# Shaping a minibinder for FliS

The target was the bacterial flagellar secretion chaperone FliS: MYCNGVQSYRKTNVTTSDPARLIILCYEGAIDSLKLAKQKMKEKDYEKKETAIINAQDIINELLCSLDFERGGEIAINLSSLYNYMIRRILHGDVNRDTGAIDEVIGMLNELLSAWRELALKTERQIQTAQDSLYCQKRAVGSGYISV

The starting binder had this sequence: QSRRRRRERRAKLVKMFAEEMGLSEDDVREIFDERPEFIARILNSELGRELLRASRRLIRRVRGGGDDDQ

In silico complex, binder last:
Amino acid sequence: MYCNGVQSYRKTNVTTSDPARLIILCYEGAIDSLKLAKQKMKEKDYEKKETAIINAQDIINELLCSLDFERGGEIAINLSSLYNYMIRRILHGDVNRDTGAIDEVIGMLNELLSAWRELALKTERQIQTAQDSLYCQKRAVGSGYISV
Amino acid sequence: QSRRRRRERRAKLVKMFAEEMGLSEDDVREIFDERPEFIARILNSELGRELLRASRRLIRRVRGGGDDDQ
Repeated sequence: MYCNGVQSYRKTNVTTSDPARLIILCYEGAIDSLKLAKQKMKEKDYEKKETAIINAQDIINELLCSLDFERGGEIAINLSSLYNYMIRRILHGDVNRDTGAIDEVIGMLNELLSAWRELALKTERQIQTAQDSLYCQKRAVGSGYISV
Repeated sequence: QSRRRRRERRAKLVKMFAEEMGLSEDDVREIFDERPEFIARILNSELGRELLRASRRLIRRVRGGGDDDQ
């Protein structure tokens, strides 16, 4: 017997894995912007370099502003310190033409990104497992039943 | 000025990410608004262990004062 329509309702699962995915996109965007900034420094295209630096700092500032210190505990404190350091380190690298400072920030972002990706993957697995259980339960009971 | 610039920054990011995620800008705004609470819950759970470890490792590196020996 088929469960019609349920699979096609991809719906606004905005609430489950999407915040983690948004964070991953922020990290990827910041990394890409910093890499672009290094490229534009090398090409002596200082206008596009400045735009790339600002974009990277804007993304990191948004990550910083979204932290919840009441509930986030040590992780929120650590991320706040790291994001502030990154912003200062990016500024230092830009002003002094020190690509090593920018590379340091890229490395830090990549380390955190790897952890965020692992978190997002585990979260997705938990959602899938819960859905599979509910599906089996629905099929065993018949129409309309939602288990406790 | 600072609030205006922050609002402009948020709007730019919302537009960019709506395109990447395949969502409306309103949906992305909602994710931005809900993100602090979601993150706090996840970061204090088992799911956040690797992120905690990475954050601690990086904090030690930063506090190591420029990294002695590379």

All structures here were predicted and all outcomes computed from them, so nothing was measured.

## Round 1: serine 55 to tyrosine

Replacing serine 55 with tyrosine in the binder's third helix made the predicted interface less stable. Serine had hydrogen bonded to target Asn78. Tyrosine instead bonded to target Tyr27 and Trp116 and packed against Leu79 and Leu112, while binder Leu52 and Arg56 lost hold of target Glu74. The large ring may have fitted poorly despite its new partners. The starting design remained the template, the best design so far.

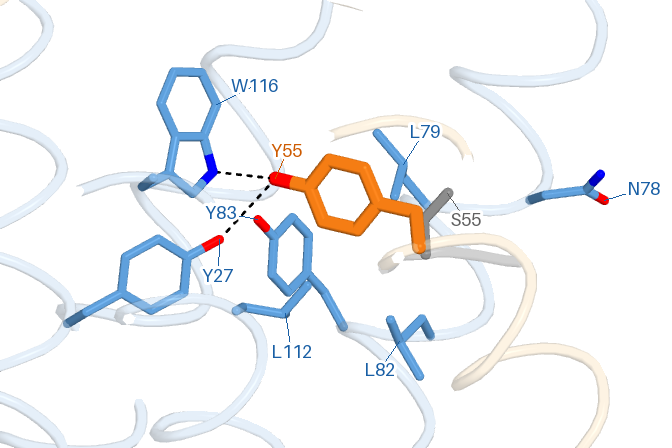
Serine 55 to tyrosine near target Tyr27, Asn78 and Trp116, with the old side chain gray, the new one orange and target residues blue. Here and below, any dashes link polar atoms that lie close in one sampled model; a bond that most other predictions lack is treated as absent in the text.

## Round 2: serine 55 to valine

Relative to the template, changing serine 55 to valine left the predicted association about the same. Valine packed against target Asn78 and Leu79. It gave up the same hydrogen bond and neighboring Glu74 contacts as tyrosine, so size seemed a likelier explanation for the previous result than those losses. Serine stayed.

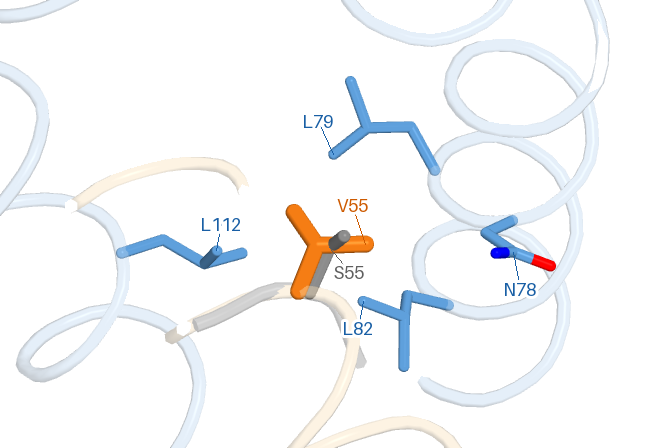
Serine 55 to valine, with target Asn78, Leu79 and Leu82.

## Round 3: leucine 58 to phenylalanine

Changing leucine 58 to phenylalanine appeared highly detrimental to predicted binding. In the third helix, leucine had nestled among target Leu82, Met108, Glu111 and Leu112. Phenylalanine kept these partners except Leu112. Both side chains are hydrophobic, which suggested that the broad, rigid ring was the wrong shape for the space. The replacement was discarded.

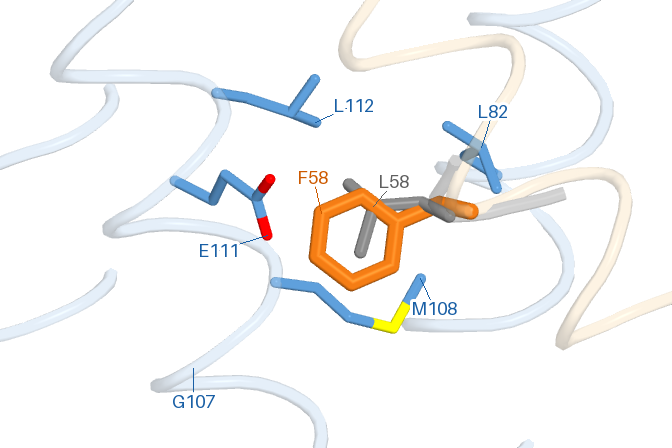
Leucine 58 to phenylalanine, with target Leu82, Met108, Glu111 and Leu112.

## Round 4: leucine 58 to valine

After the replacement of leucine 58 with valine, the modelled interface was plausibly as stable as before. Valine touched the same target residues as phenylalanine and likewise missed Leu112, so that missing contact could hardly explain the ring's penalty. The site apparently tolerated underfilling better than crowding. The template kept leucine.

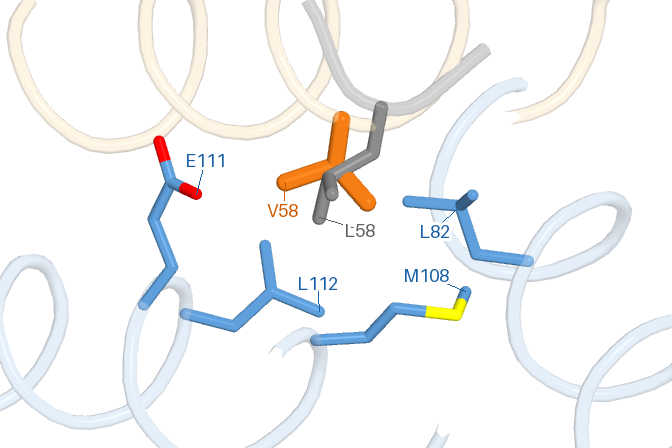
Leucine 58 to valine, with target Leu82, Met108 and Leu112.

## Round 5: isoleucine 39 to threonine

Changing isoleucine 39 to threonine, in the second helix, did not appreciably alter the computed association. Isoleucine had rested against target Ile23 and Trp116, whereas the smaller, more polar threonine found no lasting partner. Those hydrophobic contacts seemed to contribute little in this template, which went forward unchanged.

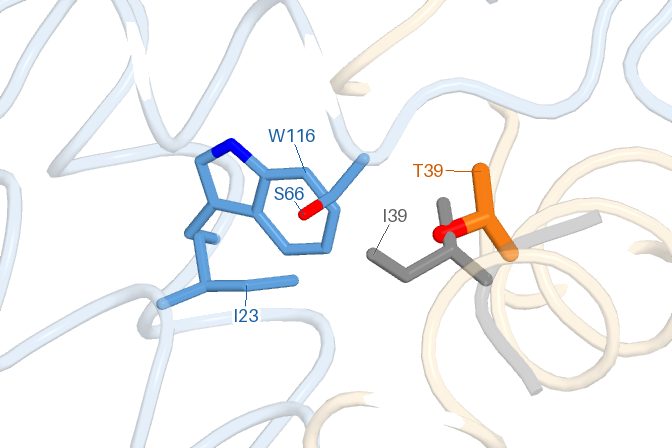
Isoleucine 39 to threonine, with target Ile23, Ser66 and Trp116.

## Round 6: isoleucine 59 to valine

Shortening isoleucine 59 to valine appeared inconsequential for predicted binding. Both packed against target Asn78 and Leu82 from the third helix, suggesting that isoleucine's extra carbon was dispensable. Contacts shifted around the second helix, where binder Phe38 reached target Leu119 and binder Ile39 left target Ile23, without a net benefit. Isoleucine was retained.

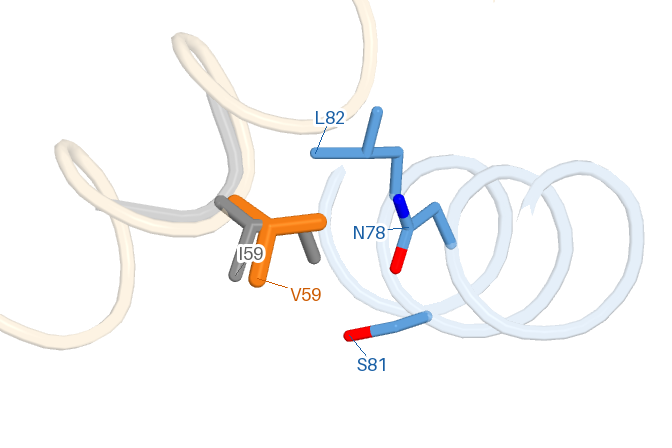
Isoleucine 59 to valine, with target Asn78, Ser81 and Leu82.

## Round 7: glutamate 37 to methionine

With glutamate 37 changed to methionine, the predicted interface was about as stable as the template's. This second-helix position traded a salt bridge with target Arg71 for packing against the same residue, and binder Asn44 lost its hydrogen bond to that arginine's backbone. Water competes for exposed charges, which may explain why the bridge was expendable. Methionine was not adopted.

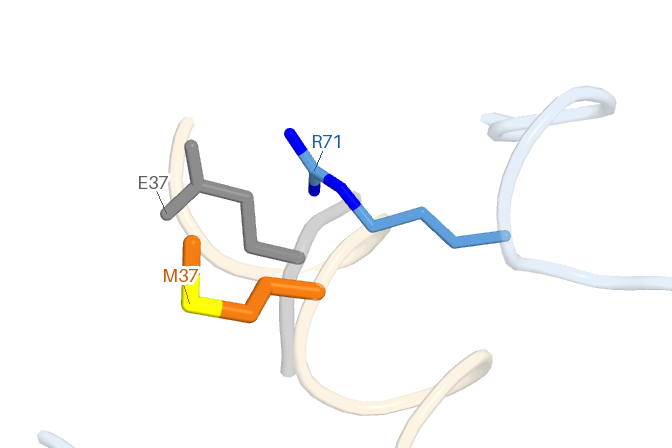
Glutamate 37 to methionine, with target Arg71.

## Round 8: phenylalanine 38 to proline

Replacing phenylalanine 38 with proline weakened the predicted association. The ring had covered target Pro19 and Ala20, but proline only grazed Pro19. Binder Phe17, Ile31 and Arg35 also lost some packing, although the first helix made new contacts. Proline both removes hydrophobic surface and lacks the backbone hydrogen a helix needs, and either could have mattered in the second helix. Phenylalanine stayed.

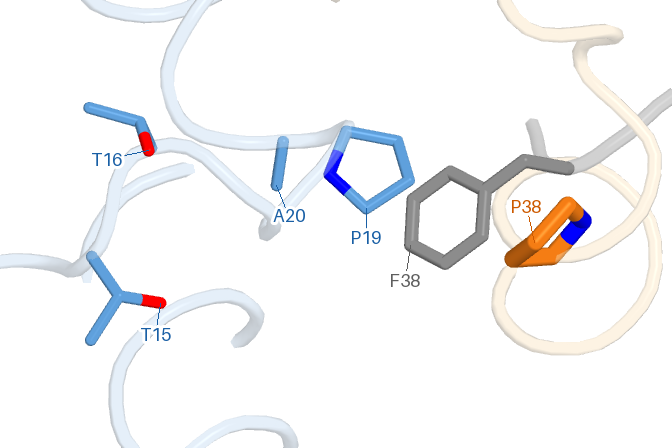
Phenylalanine 38 to proline, with target Pro19 and Ala20.

## Round 9: arginine 5 to lysine

Swapping arginine 5 for lysine appeared to make no difference to computed binding. Neither side chain, near the start of the first helix, made persistent contact with the target. The replacement preserved the positive charge and had little at the interface to disturb. The template was unchanged.

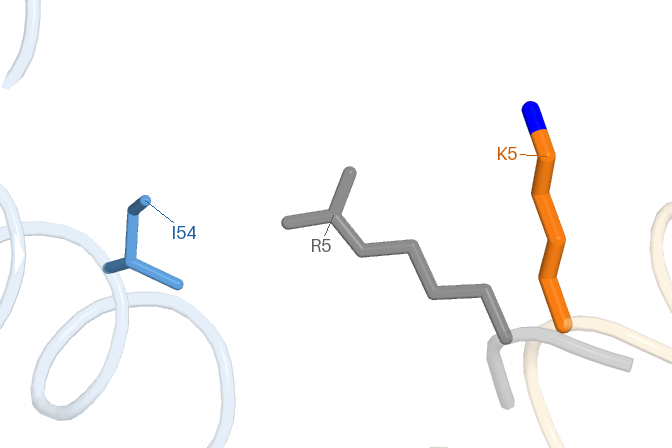
Arginine 5 to lysine, with target Ile54.

## Round 10: leucine 51 to isoleucine

The modelled interface was more stable after leucine 51 was changed to isoleucine. Leucine had packed from the third helix against target Ile75, Ala115 and Trp116; isoleucine exchanged Ile75 for Leu119. Binder Leu47 also reached target Leu119, and binder Glu50 met target Ala115. These side chains are isomers, so branching nearer the backbone probably seated the helix better on this hydrophobic patch. This design became the template.

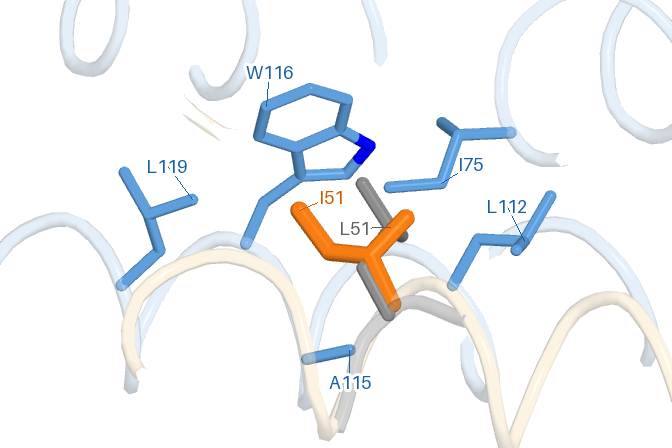
Leucine 51 to isoleucine, with target Ile75, Ala115, Trp116 and Leu119.

## Round 11: leucine 43 to valine

Against the new template, changing leucine 43 to valine left the predicted association essentially unaltered. At the end of the second helix, leucine had only brushed target Gly72 and Ile75. Valine packed against both and Gly73, while binder Ile51 regained target Ile75 and binder Leu47 lost target Gln126. Closer contact with this target loop brought no evident gain, and leucine remained.

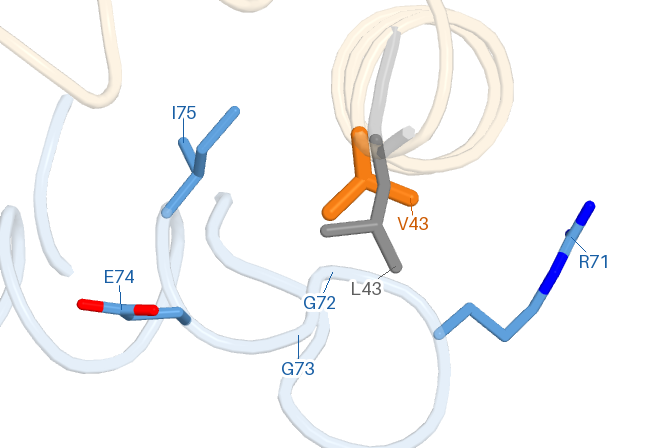
Leucine 43 to valine, with target Gly72, Gly73 and Ile75.

## Round 12: phenylalanine 32 to aspartate

Changing phenylalanine 32 to aspartate appeared neutral for predicted binding. The second-helix ring had lain against target Leu22 and Glu62. Aspartate still touched Leu22 but put a negative charge beside Glu62, which also lost its salt bridge to binder Arg10. Such changes would ordinarily be unfavorable, and the contacts did not explain the tolerance. Phenylalanine was kept.

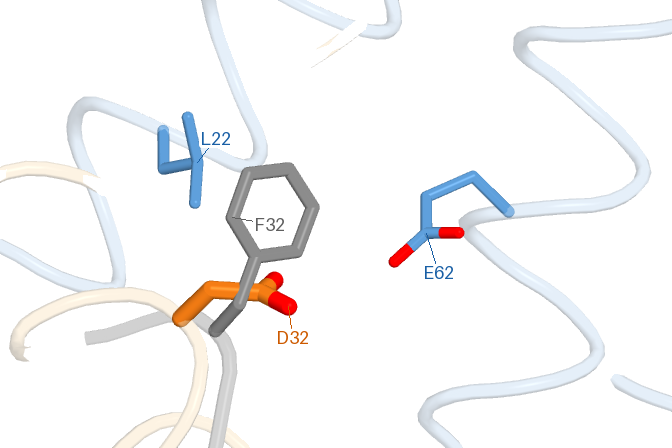
Phenylalanine 32 to aspartate, with target Leu22 and Glu62.

## Round 13: isoleucine 42 to valine

After isoleucine 42 was trimmed to valine, the computed interface was plausibly as stable as before. Either side chain reached target Leu119 from the second helix, so the shorter one apparently sufficed. A distant new hydrogen bond between the backbone of binder Glu20 and target Arg21 brought no overall advantage. The template stood.

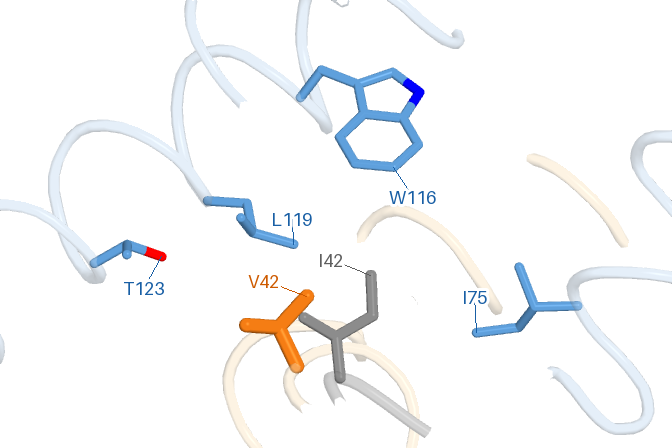
Isoleucine 42 to valine, with target Trp116 and Leu119.

## Round 14: glutamate 50 to isoleucine

Replacing glutamate 50 with isoleucine neither strengthened nor weakened the predicted association appreciably. Glutamate, early in the third helix, had touched target Ala115. Isoleucine extended the packing to Glu118 and Leu119, and binder Arg9 gained a salt bridge with target Glu62. Position 50 may have been too peripheral for added hydrophobic surface to help. Glutamate stayed.

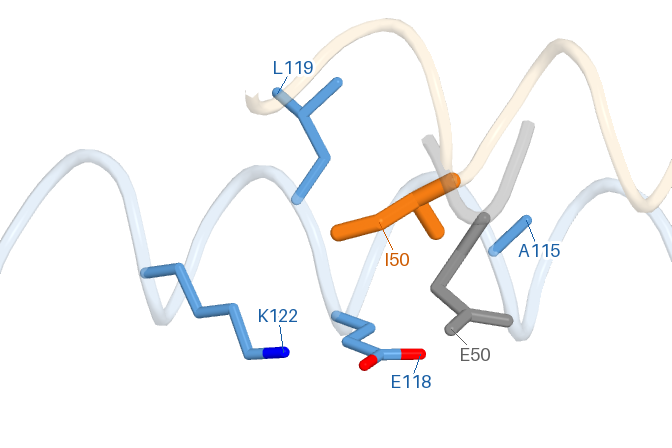
Glutamate 50 to isoleucine, with target Ala115, Glu118 and Leu119.

## Round 15: isoleucine 51 to tyrosine

Changing isoleucine 51 to tyrosine appeared detrimental to modelled binding. Tyrosine kept target Ala115 and Trp116, lost Leu119, reached Ile75, Leu79 and Leu112, and hydrogen bonded to Tyr27. A wider set of partners did not mean a better fit: this patch seemed to suit compact isoleucine over either leucine or a bulky ring with a polar tip. The template retained isoleucine.

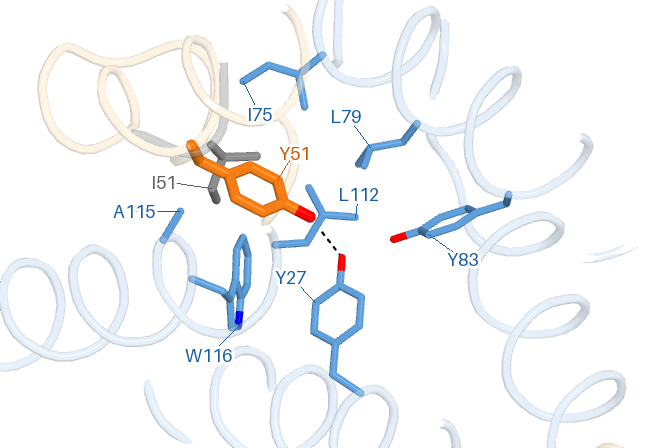
Isoleucine 51 to tyrosine, with target Tyr27, Ile75, Leu79, Leu112 and Trp116.

## Round 16: serine 55 to leucine

The predicted interface was less stable with serine 55 changed to leucine. Leucine packed against target Asn78, Leu79 and Leu82 but could not hydrogen bond to Asn78. Binder Leu52 and Arg56 again lost target Glu74, and binder Glu50 left target Ala115. Since valine had been tolerated and tyrosine had not, larger side chains probably pushed the helix from its preferred position. Serine remained.

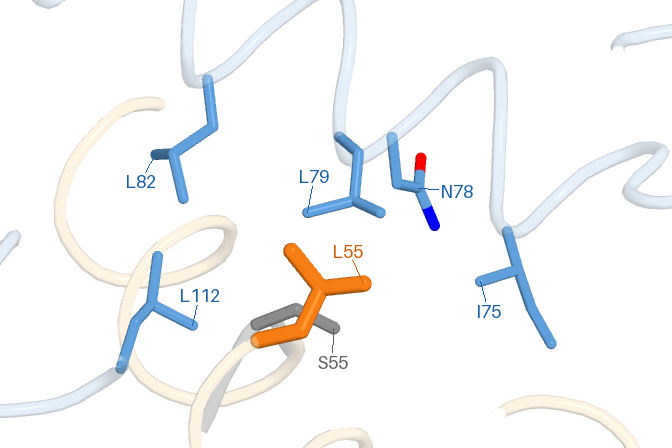
Serine 55 to leucine, with target Asn78, Leu79 and Leu82.

## Round 17: glutamate 50 to tyrosine

Relative to the template, changing glutamate 50 to tyrosine did not noticeably alter the computed association. Tyrosine added target Glu118 and Lys122 to the existing Ala115 contact, while binder Ile51 picked up target Ile75 and Leu79. Acidic, aliphatic and aromatic residues had all fared alike here, consistent with a roomy position at the interface's edge. Tyrosine was not carried forward.

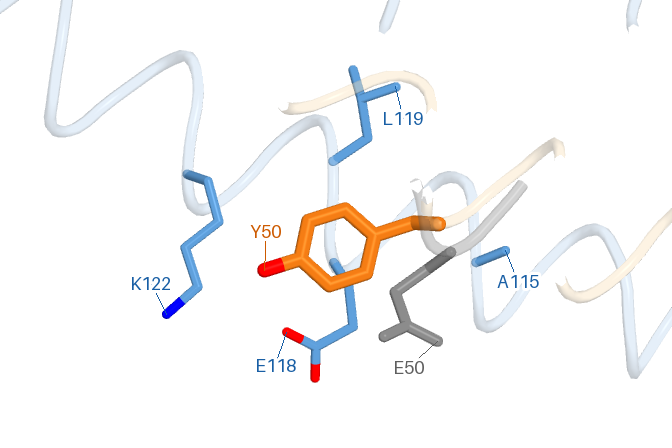
Glutamate 50 to tyrosine, with target Ala115, Glu118 and Lys122.

## Round 18: arginine 35 to isoleucine

Replacing arginine 35 with isoleucine appeared highly beneficial to predicted binding. From the second helix, arginine had packed against target Leu22 and Ile23, formed a salt bridge with Glu62 and hydrogen bonded to Ser66. Isoleucine simply packed against Ile23 and Ser66, while binder Phe32 gained target Cys26 and binder Ile39 gained target Ile75. Arginine's polar bonds may not have repaid the cost of burying its charge beside a hydrophobic surface. This design became the template.

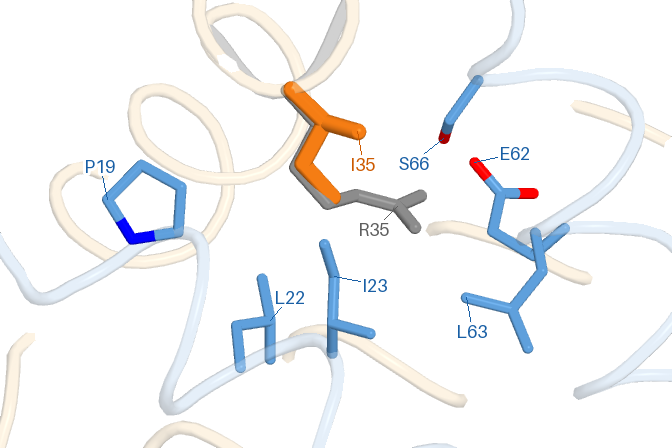
Arginine 35 to isoleucine, with target Leu22, Ile23, Glu62 and Ser66.

## What FliS wants from a binder

The best design carried leucine 51 to isoleucine and arginine 35 to isoleucine, and its confidently predicted interface was far more favorable than the starting one.

Its sequence was: QSRRRRRERRAKLVKMFAEEMGLSEDDVREIFDEIPEFIARILNSELGREILRASRRLIRRVRGGGDDDQ

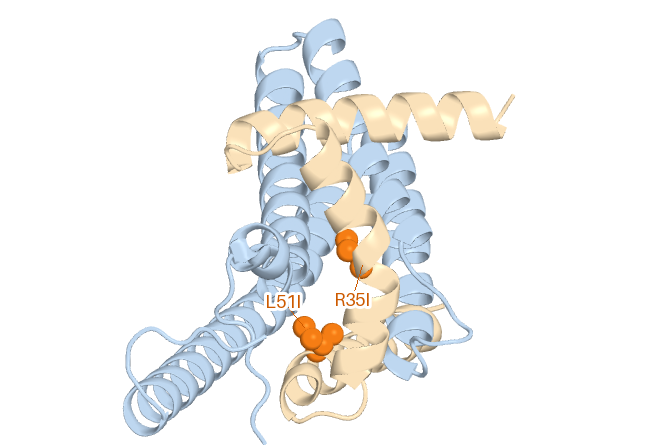
The final complex, with the target pale blue, the binder pale orange and the side chains that differ from the start as orange spheres.

The predictions favored compact hydrophobic side chains at the interface's core: isoleucine at binder position 35 against target Ile23, isoleucine at 51 against target Ala115 and Trp116, and leucine or valine at 58 against target Leu82 and Met108. Binder position 55, facing target Asn78, called for something small, such as serine or valine. At 38, phenylalanine over target Pro19 and Ala20 was preferred to proline, the only alternative tried.

Other modelled contacts went untested. Binder Leu13, Phe17 and Ile31 supplied further packing, and binder arginines paired with target Glu62, Glu74 and Glu111. Binder positions 5, 32, 37, 39, 42, 43, 50 and 59 tolerated the replacements tried without benefiting from them.

The predictions argued against aromatic rings at binder positions 51, 55 and 58, leucine at 55, proline at 38 and arginine at 35. Overall, they favored side chains that fitted the target's hydrophobic surface over those that merely made more contacts.